Researcher: The target is a sulfotransferase from Branchiostoma, and the binder is a 72-residue minibinder.

Target sequence: MMSLPSQEPSQPVYYKGVKFDANHSPVAMEMAESFEVRDDDVFIAAYLKSGTTWTQQIVSLVCADGDISEVCKVPIFRRTPWLESVDRSGTGEPMPKLLEKAPSPRLMKTHLPYNMLPQQAKDGKGKIIYCARNVKDVVVSWHNMRRMVVRIPCGTWEENFKEFITPKEAYNGFWWDVIPEYWRHKDDGNMLFIKFEDMKKVRFVDKKIDRILK

Starting design: MSDEEREEAIFELWQLSERTMIEYILAAESGEATQEDLEDGLASLVQFAIDAGLDLQDPQVQMVFEEFIDFM

The predicted pose of the binder on its target:
Amino acid sequence: MMSLPSQEPSQPVYYKGVKFDANHSPVAMEMAESFEVRDDDVFIAAYLKSGTTWTQQIVSLVCADGDISEVCKVPIFRRTPWLESVDRSGTGEPMPKLLEKAPSPRLMKTHLPYNMLPQQAKDGKGKIIYCARNVKDVVVSWHNMRRMVVRIPCGTWEENFKEFITPKEAYNGFWWDVIPEYWRHKDDGNMLFIKFEDMKKVRFVDKKIDRILK
Amino acid sequence: MSDEEREEAIFELWQLSERTMIEYILAAESGEATQEDLEDGLASLVQFAIDAGLDLQDPQVQMVFEEFIDFM
Repeated sequence: MMSLPSQEPSQPVYYKGVKFDANHSPVAMEMAESFEVRDDDVFIAAYLKSGTTWTQQIVSLVCADGDISEVCKVPIFRRTPWLESVDRSGTGEPMPKLLEKAPSPRLMKTHLPYNMLPQQAKDGKGKIIYCARNVKDVVVSWHNMRRMVVRIPCGTWEENFKEFITPKEAYNGFWWDVIPEYWRHKDDGNMLFIKFEDMKKVRFVDKKIDRILK
Repeated sequence: MSDEEREEAIFELWQLSERTMIEYILAAESGEATQEDLEDGLASLVQFAIDAGLDLQDPQVQMVFEEFIDFM
């Protein structure tokens, strides 16, 4: 297996008692809660390693009427900025601040628990596309990512698994708290709840995304 | 390499990454994609960066790799 060049692990950050990796910004998470949501904003949400990037690319393709060359003109991190992060490729400013000036429609990636989403989105503005994945696949994928990306602290498989199943130690919230909370909102008018496993089986996921975006 | 050459190479690296991800998604929908294809994709990105003379420690290069690994 190919590994990336060495760099030192970064210490986790904490927001409202929840652990996040160092790419997250507590300032950005605070700004995200009061973020001014536009009617056509799209929040592409998932737990870690649950199909966020897949969903980002599919949403991008839907918005571009299937034009791959058009989608590839702009890197994914600029097409679908990470709401609770900083501008890693530029100014270092909290992403919500940069998003204030972004043209509509804004497509935004997030790994936030539901209770940390923008209040206006929870009140029904914009659209939330949430992707969930089988928990066994999530924990394996998370372990594998940490082995390859040095900036995220990584232990043995057993240590990482124990961390994942321990509520106070899990990154981005405890899976068994986060996913059920999103599930309770699956019937909200601005929510599309999808399963990662279903994205591979049929192209009607593309149609579901197209319907909610229109 | 000049800043312009570096920026162009990083842009091309991003385009390769984006196309690889999208092609994988489409192949997976038809049942033709494997985990080995993802590993080969990452290896191709790393090789492209080396061939272009990019510094693998460059934060912008690392960001491309991290995004692809996150996709995997």

How does the binder sit?

Modeller: All structures and binding changes here are computed predictions, not observations. The binder mainly uses helices 1 and 3. On helix 1, W14 lies against target P75 and F77, E18 pairs with target R79, and I22, Y24, I25 and A28 cover the area around target W54 and Q57. On helix 3, E66 and D70 meet basic target residues, while I69 and F71 add nonpolar contact.

Researcher: What does R19A do? Binder R19, on helix 1, only grazes target I68, S69 and C72.

Modeller: It is predicted to weaken binding. Alanine keeps just a faint touch on C72. Despite new contacts from binder M21 and D70, the longer side chain probably gives useful cover here.

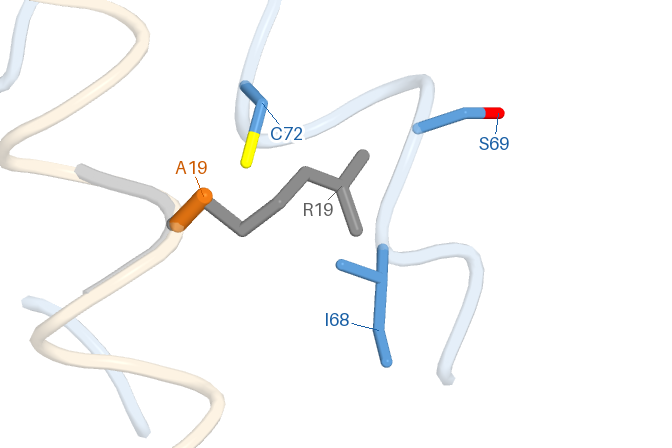
Binder R19A near target I68, S69 and C72, with the old side chain gray, the new one orange and target residues blue. The close-ups each come from a single predicted structure, whose polar contacts are dashed; some don't hold up in repeat predictions, and the text doesn't count them.

Researcher: And D3E? Binder D3, early in helix 1, has no lasting target contact.

Modeller: Predicted binding is essentially unchanged. Glutamate carries the same charge and also makes no lasting contact. The starting design remains the parent sequence.

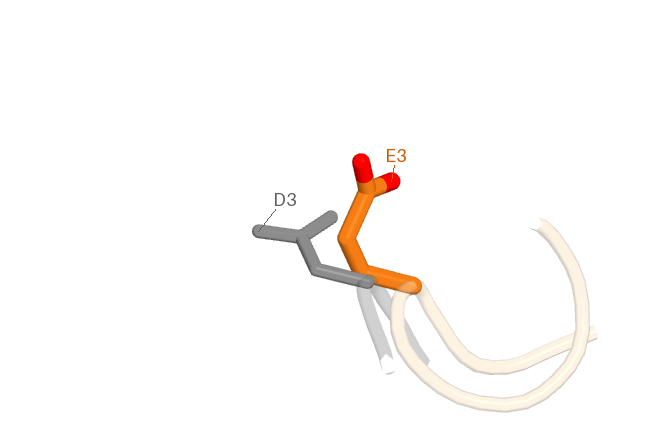
Binder D3E, with no target residue close enough to draw.

Researcher: On helix 3, binder E67 brushes target I76 and K109. What about E67Y?

Modeller: The modelled interface improves, and this variant becomes the parent sequence. Tyrosine rests against target I76 and F77, a nonpolar patch that likely suits a ring better than a carboxylate. Binder Q60 also gains contacts with target R88 and S89, while binder D70 loses its salt bridge to target K109.

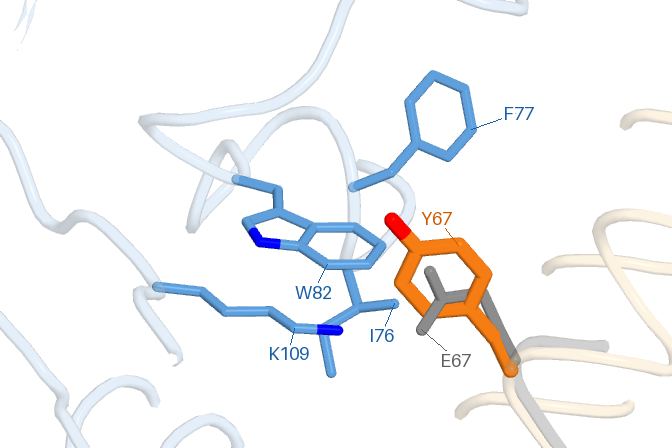
Binder E67Y with target I76, F77, W82 and K109.

Researcher: That Q60 now hydrogen-bonds to the target's R88 backbone and lies against S89. How does Q60L fare?

Modeller: It is predicted to be tolerated, with no clear gain, so Q60 stays. Leucine keeps the S89 contact without the hydrogen bond, suggesting that the bond adds little.

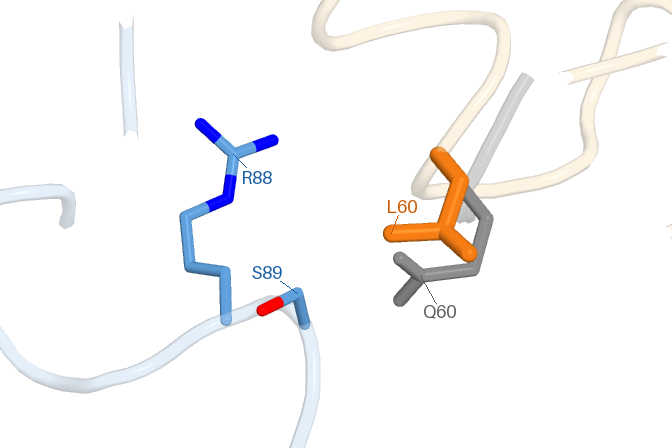
Binder Q60L beside target R88 and S89.

Researcher: Binder E66 forms salt bridges with target R88 and R151 and touches V149. What happens with E66R?

Modeller: This variant is expected to be a much weaker binder. Arginine keeps V149 and pairs with target D21, but both original bridges vanish, and helix 1 loses some packing. Placing a positive charge beside the target's arginines probably causes repulsion.

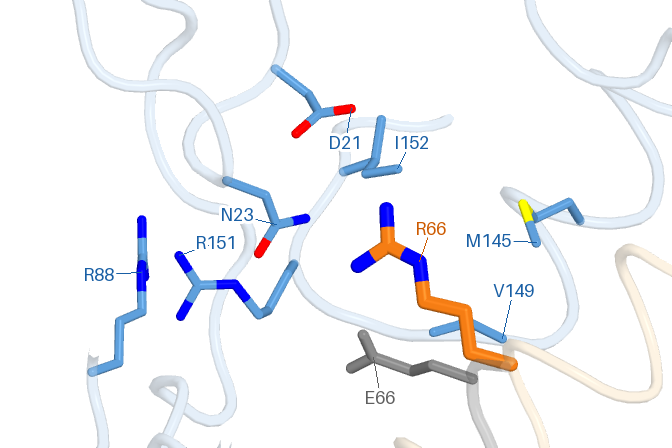
Binder E66R with target D21, R88, V149, R151 and neighbouring residues.

Researcher: Back at binder R19, with its light contacts around target C72, what does R19L give?

Modeller: The modelled interface holds about level, and R19 stays. Leucine still skims target I68 and C72. Taken with the alanine result, this suggests that some bulk matters more here than charge.

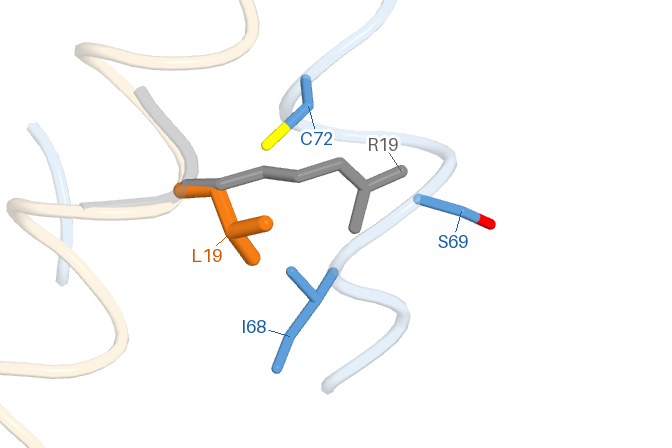
Binder R19L near target I68, S69 and C72.

Researcher: Binder F71, at the end of helix 3, sits against target T53 and W54. What of F71W?

Modeller: The replacement is predicted to be severely damaging. Tryptophan touches the same residues, so the contacts alone don't explain it. The larger ring system may fit poorly.

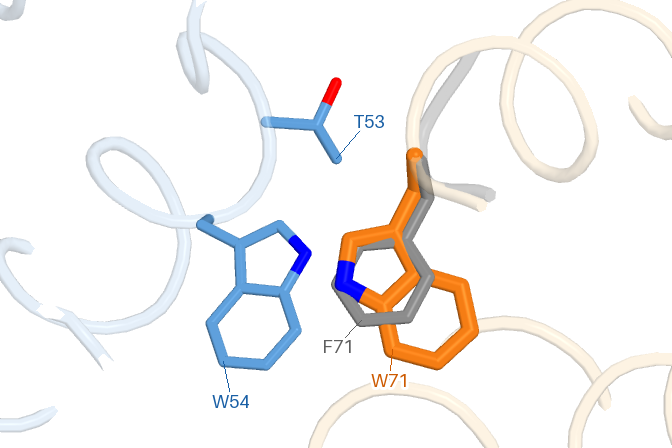
Binder F71W against target T53 and W54.

Researcher: How about I25A? On helix 1, binder I25 nestles against target W54, Q57 and I58.

Modeller: The modelled interface deteriorates. Alanine reaches only W54, and binder I69 loses target V149. Isoleucine's branched side chain apparently fills space along this target helix that a methyl group cannot.

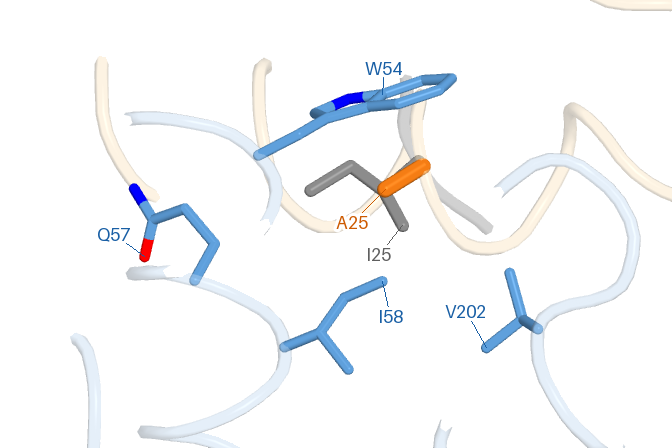
Binder I25A with target W54, Q57, I58 and V202.

Researcher: What if binder E66, bridging target R88 and R151, is replaced through E66D?

Modeller: That is predicted to weaken binding. Aspartate holds R151 but loses R88 and V149, and binder Q60 loses its hydrogen bond to R88. The site seems to need glutamate's reach as well as its charge.

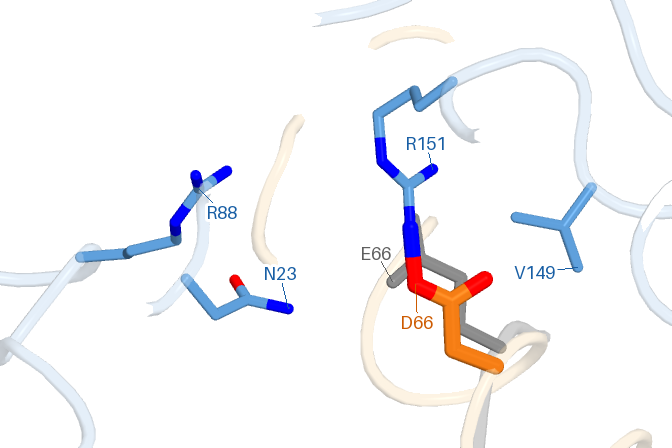
Binder E66D with target N23, R88, V149 and R151.

Researcher: Binder G31 lies in a loop with no persistent target contact. What does G31D do?

Modeller: Predicted binding hardly moves. Aspartate finds no stable partner either, which probably explains it. The parent sequence keeps glycine.

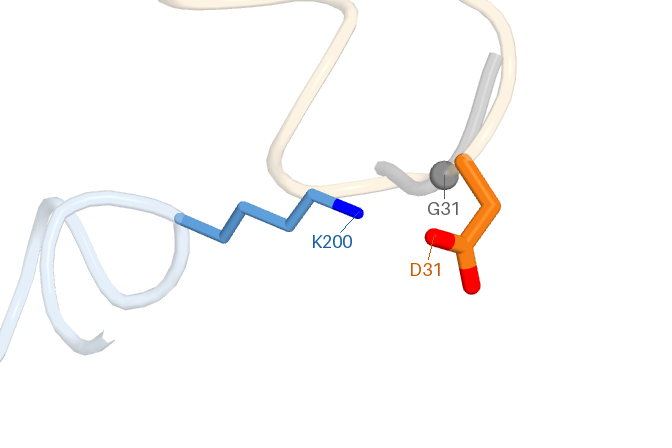
Binder G31D and target K200.

Researcher: Binder E18 pairs with target R79, hydrogen-bonds to Q57 and the I76 backbone, and contacts C72, P75 and I76. What about E18Y?

Modeller: The modelled interface deteriorates sharply. Tyrosine keeps the packing and the backbone bond but loses Q57 and R79. Binder I22 also loses target Q57 and V71, so the bulky ring may be pushing helix 1 out of position.

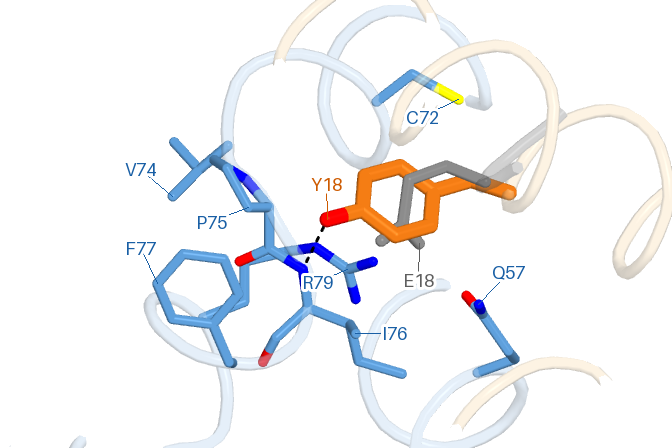
Binder E18Y among target Q57, C72, P75, I76, R79 and their neighbours.

Researcher: Further along helix 1, binder Y24 leans on target W54. And Y24H?

Modeller: It is predicted to be neutral, so Y24 stays. Histidine also lies against W54, suggesting that a smaller ring serves about as well.

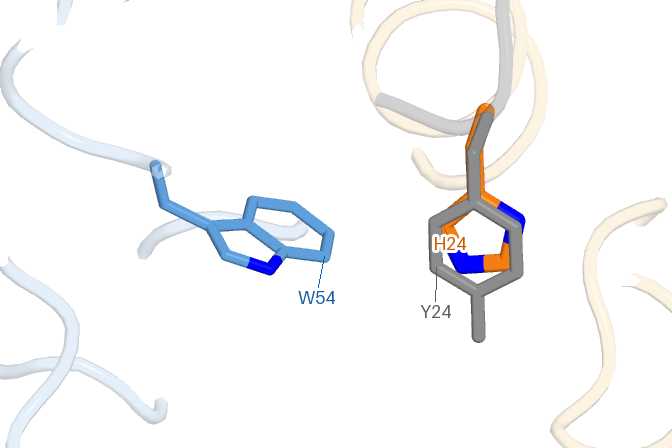
Binder Y24H beside target W54.

Researcher: Returning to binder F71, against target T53 and W54, how does F71Y do?

Modeller: This variant is expected to be a weaker binder, though the loss is smaller than with tryptophan. Again the same contacts remain and offer no explanation. The added hydroxyl may be hard to accommodate in a snug site.

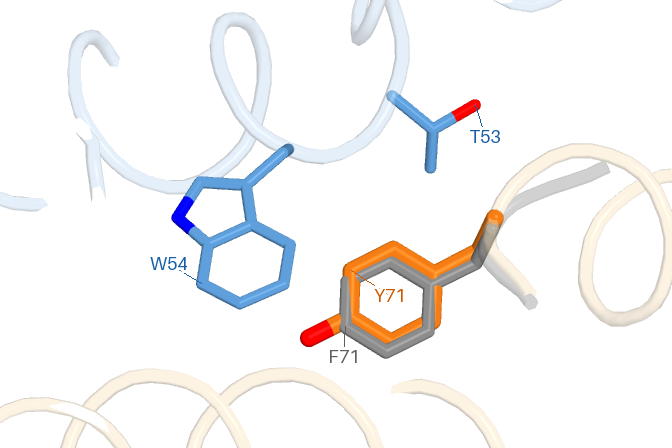
Binder F71Y against target T53 and W54.

Researcher: Binder M21, on helix 1, makes glancing contact with target T53 and Q57. What does M21A do?

Modeller: The replacement is predicted to be damaging, even though binder D70 regains its salt bridge to target K109. Alanine retains only a slight touch on Q57. Methionine may fill more useful space than its light contacts imply.

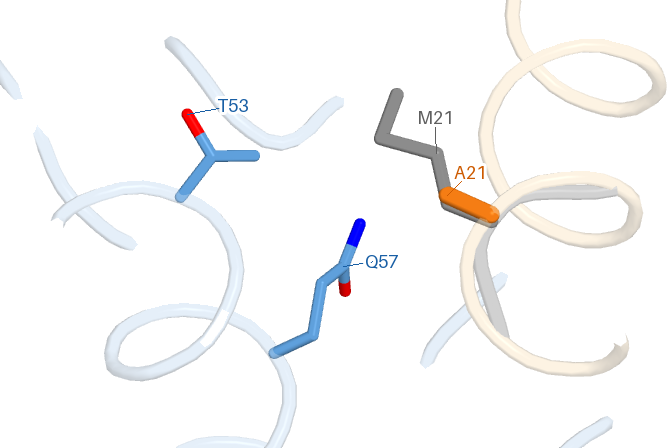
Binder M21A near target T53 and Q57.

Researcher: What about E18T, at the binder glutamate that engages target Q57, R79 and the stretch from C72 to I76?

Modeller: It is predicted to strengthen binding, and this variant becomes the parent sequence. Threonine touches target C72 and hydrogen-bonds to R79, while binder M21 settles against target T53. The salt bridge is evidently dispensable in the model. Given the tyrosine result, a compact polar residue may let helix 1 seat better.

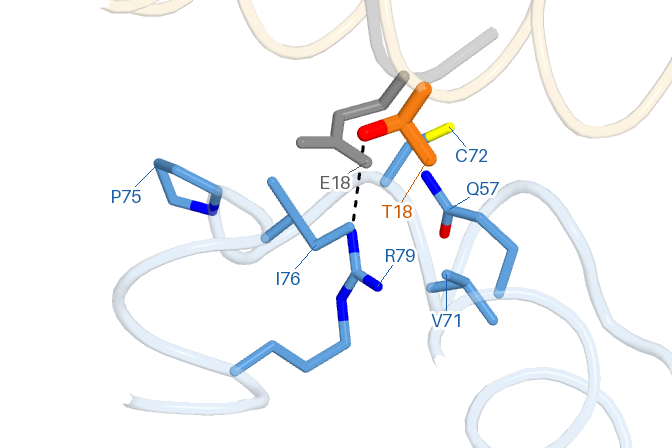
Binder E18T with target Q57, V71, C72, P75, I76 and R79.

Researcher: Binder F11, on helix 1, rests on target K73 and P75. How does F11L fare?

Modeller: It is predicted to be tolerated without benefit, so F11 stays. Leucine keeps P75 and lets go of K73, which suggests that the K73 contact contributes little.

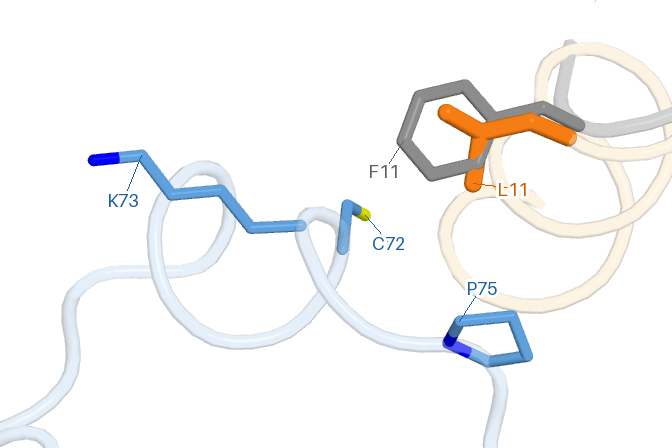
Binder F11L with target C72, K73 and P75.

Researcher: Which design comes out best overall?

Modeller: The one carrying E67Y and E18T. It is expected to be a far stronger binder than the starting design, and its interface is modelled with confidence.

Final design: MSDEEREEAIFELWQLSTRTMIEYILAAESGEATQEDLEDGLASLVQFAIDAGLDLQDPQVQMVFEYFIDFM

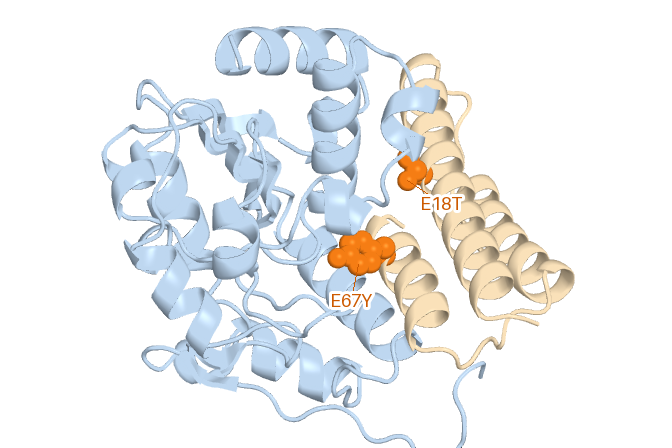
The final complex, with the target pale blue, the binder pale orange and the side chains that differ from the start as orange spheres.

Researcher: So what does this target want from a binder?

Modeller: The predictions favor nonpolar cover around target T53, W54, Q57 and I58, supplied by binder M21, I25 and F71. They also favor tyrosine at binder position 67, against target I76 and F77, and glutamate at 66, long enough to reach both R88 and R151. Position 18 does best with a small polar residue, threonine, beside target C72 and R79, and position 19 seems to need some bulk. Binder W14, I22, I69 and D70 also form part of the modelled interface, though no variant tests them. Positions 3, 11, 24, 31 and 60 accept the replacements tried.

The changes to avoid, by these predictions, are trimming binder 19, 21 or 25 to alanine, putting a bulky ring at 18, enlarging F71, and shortening the side chain or reversing the charge at 66.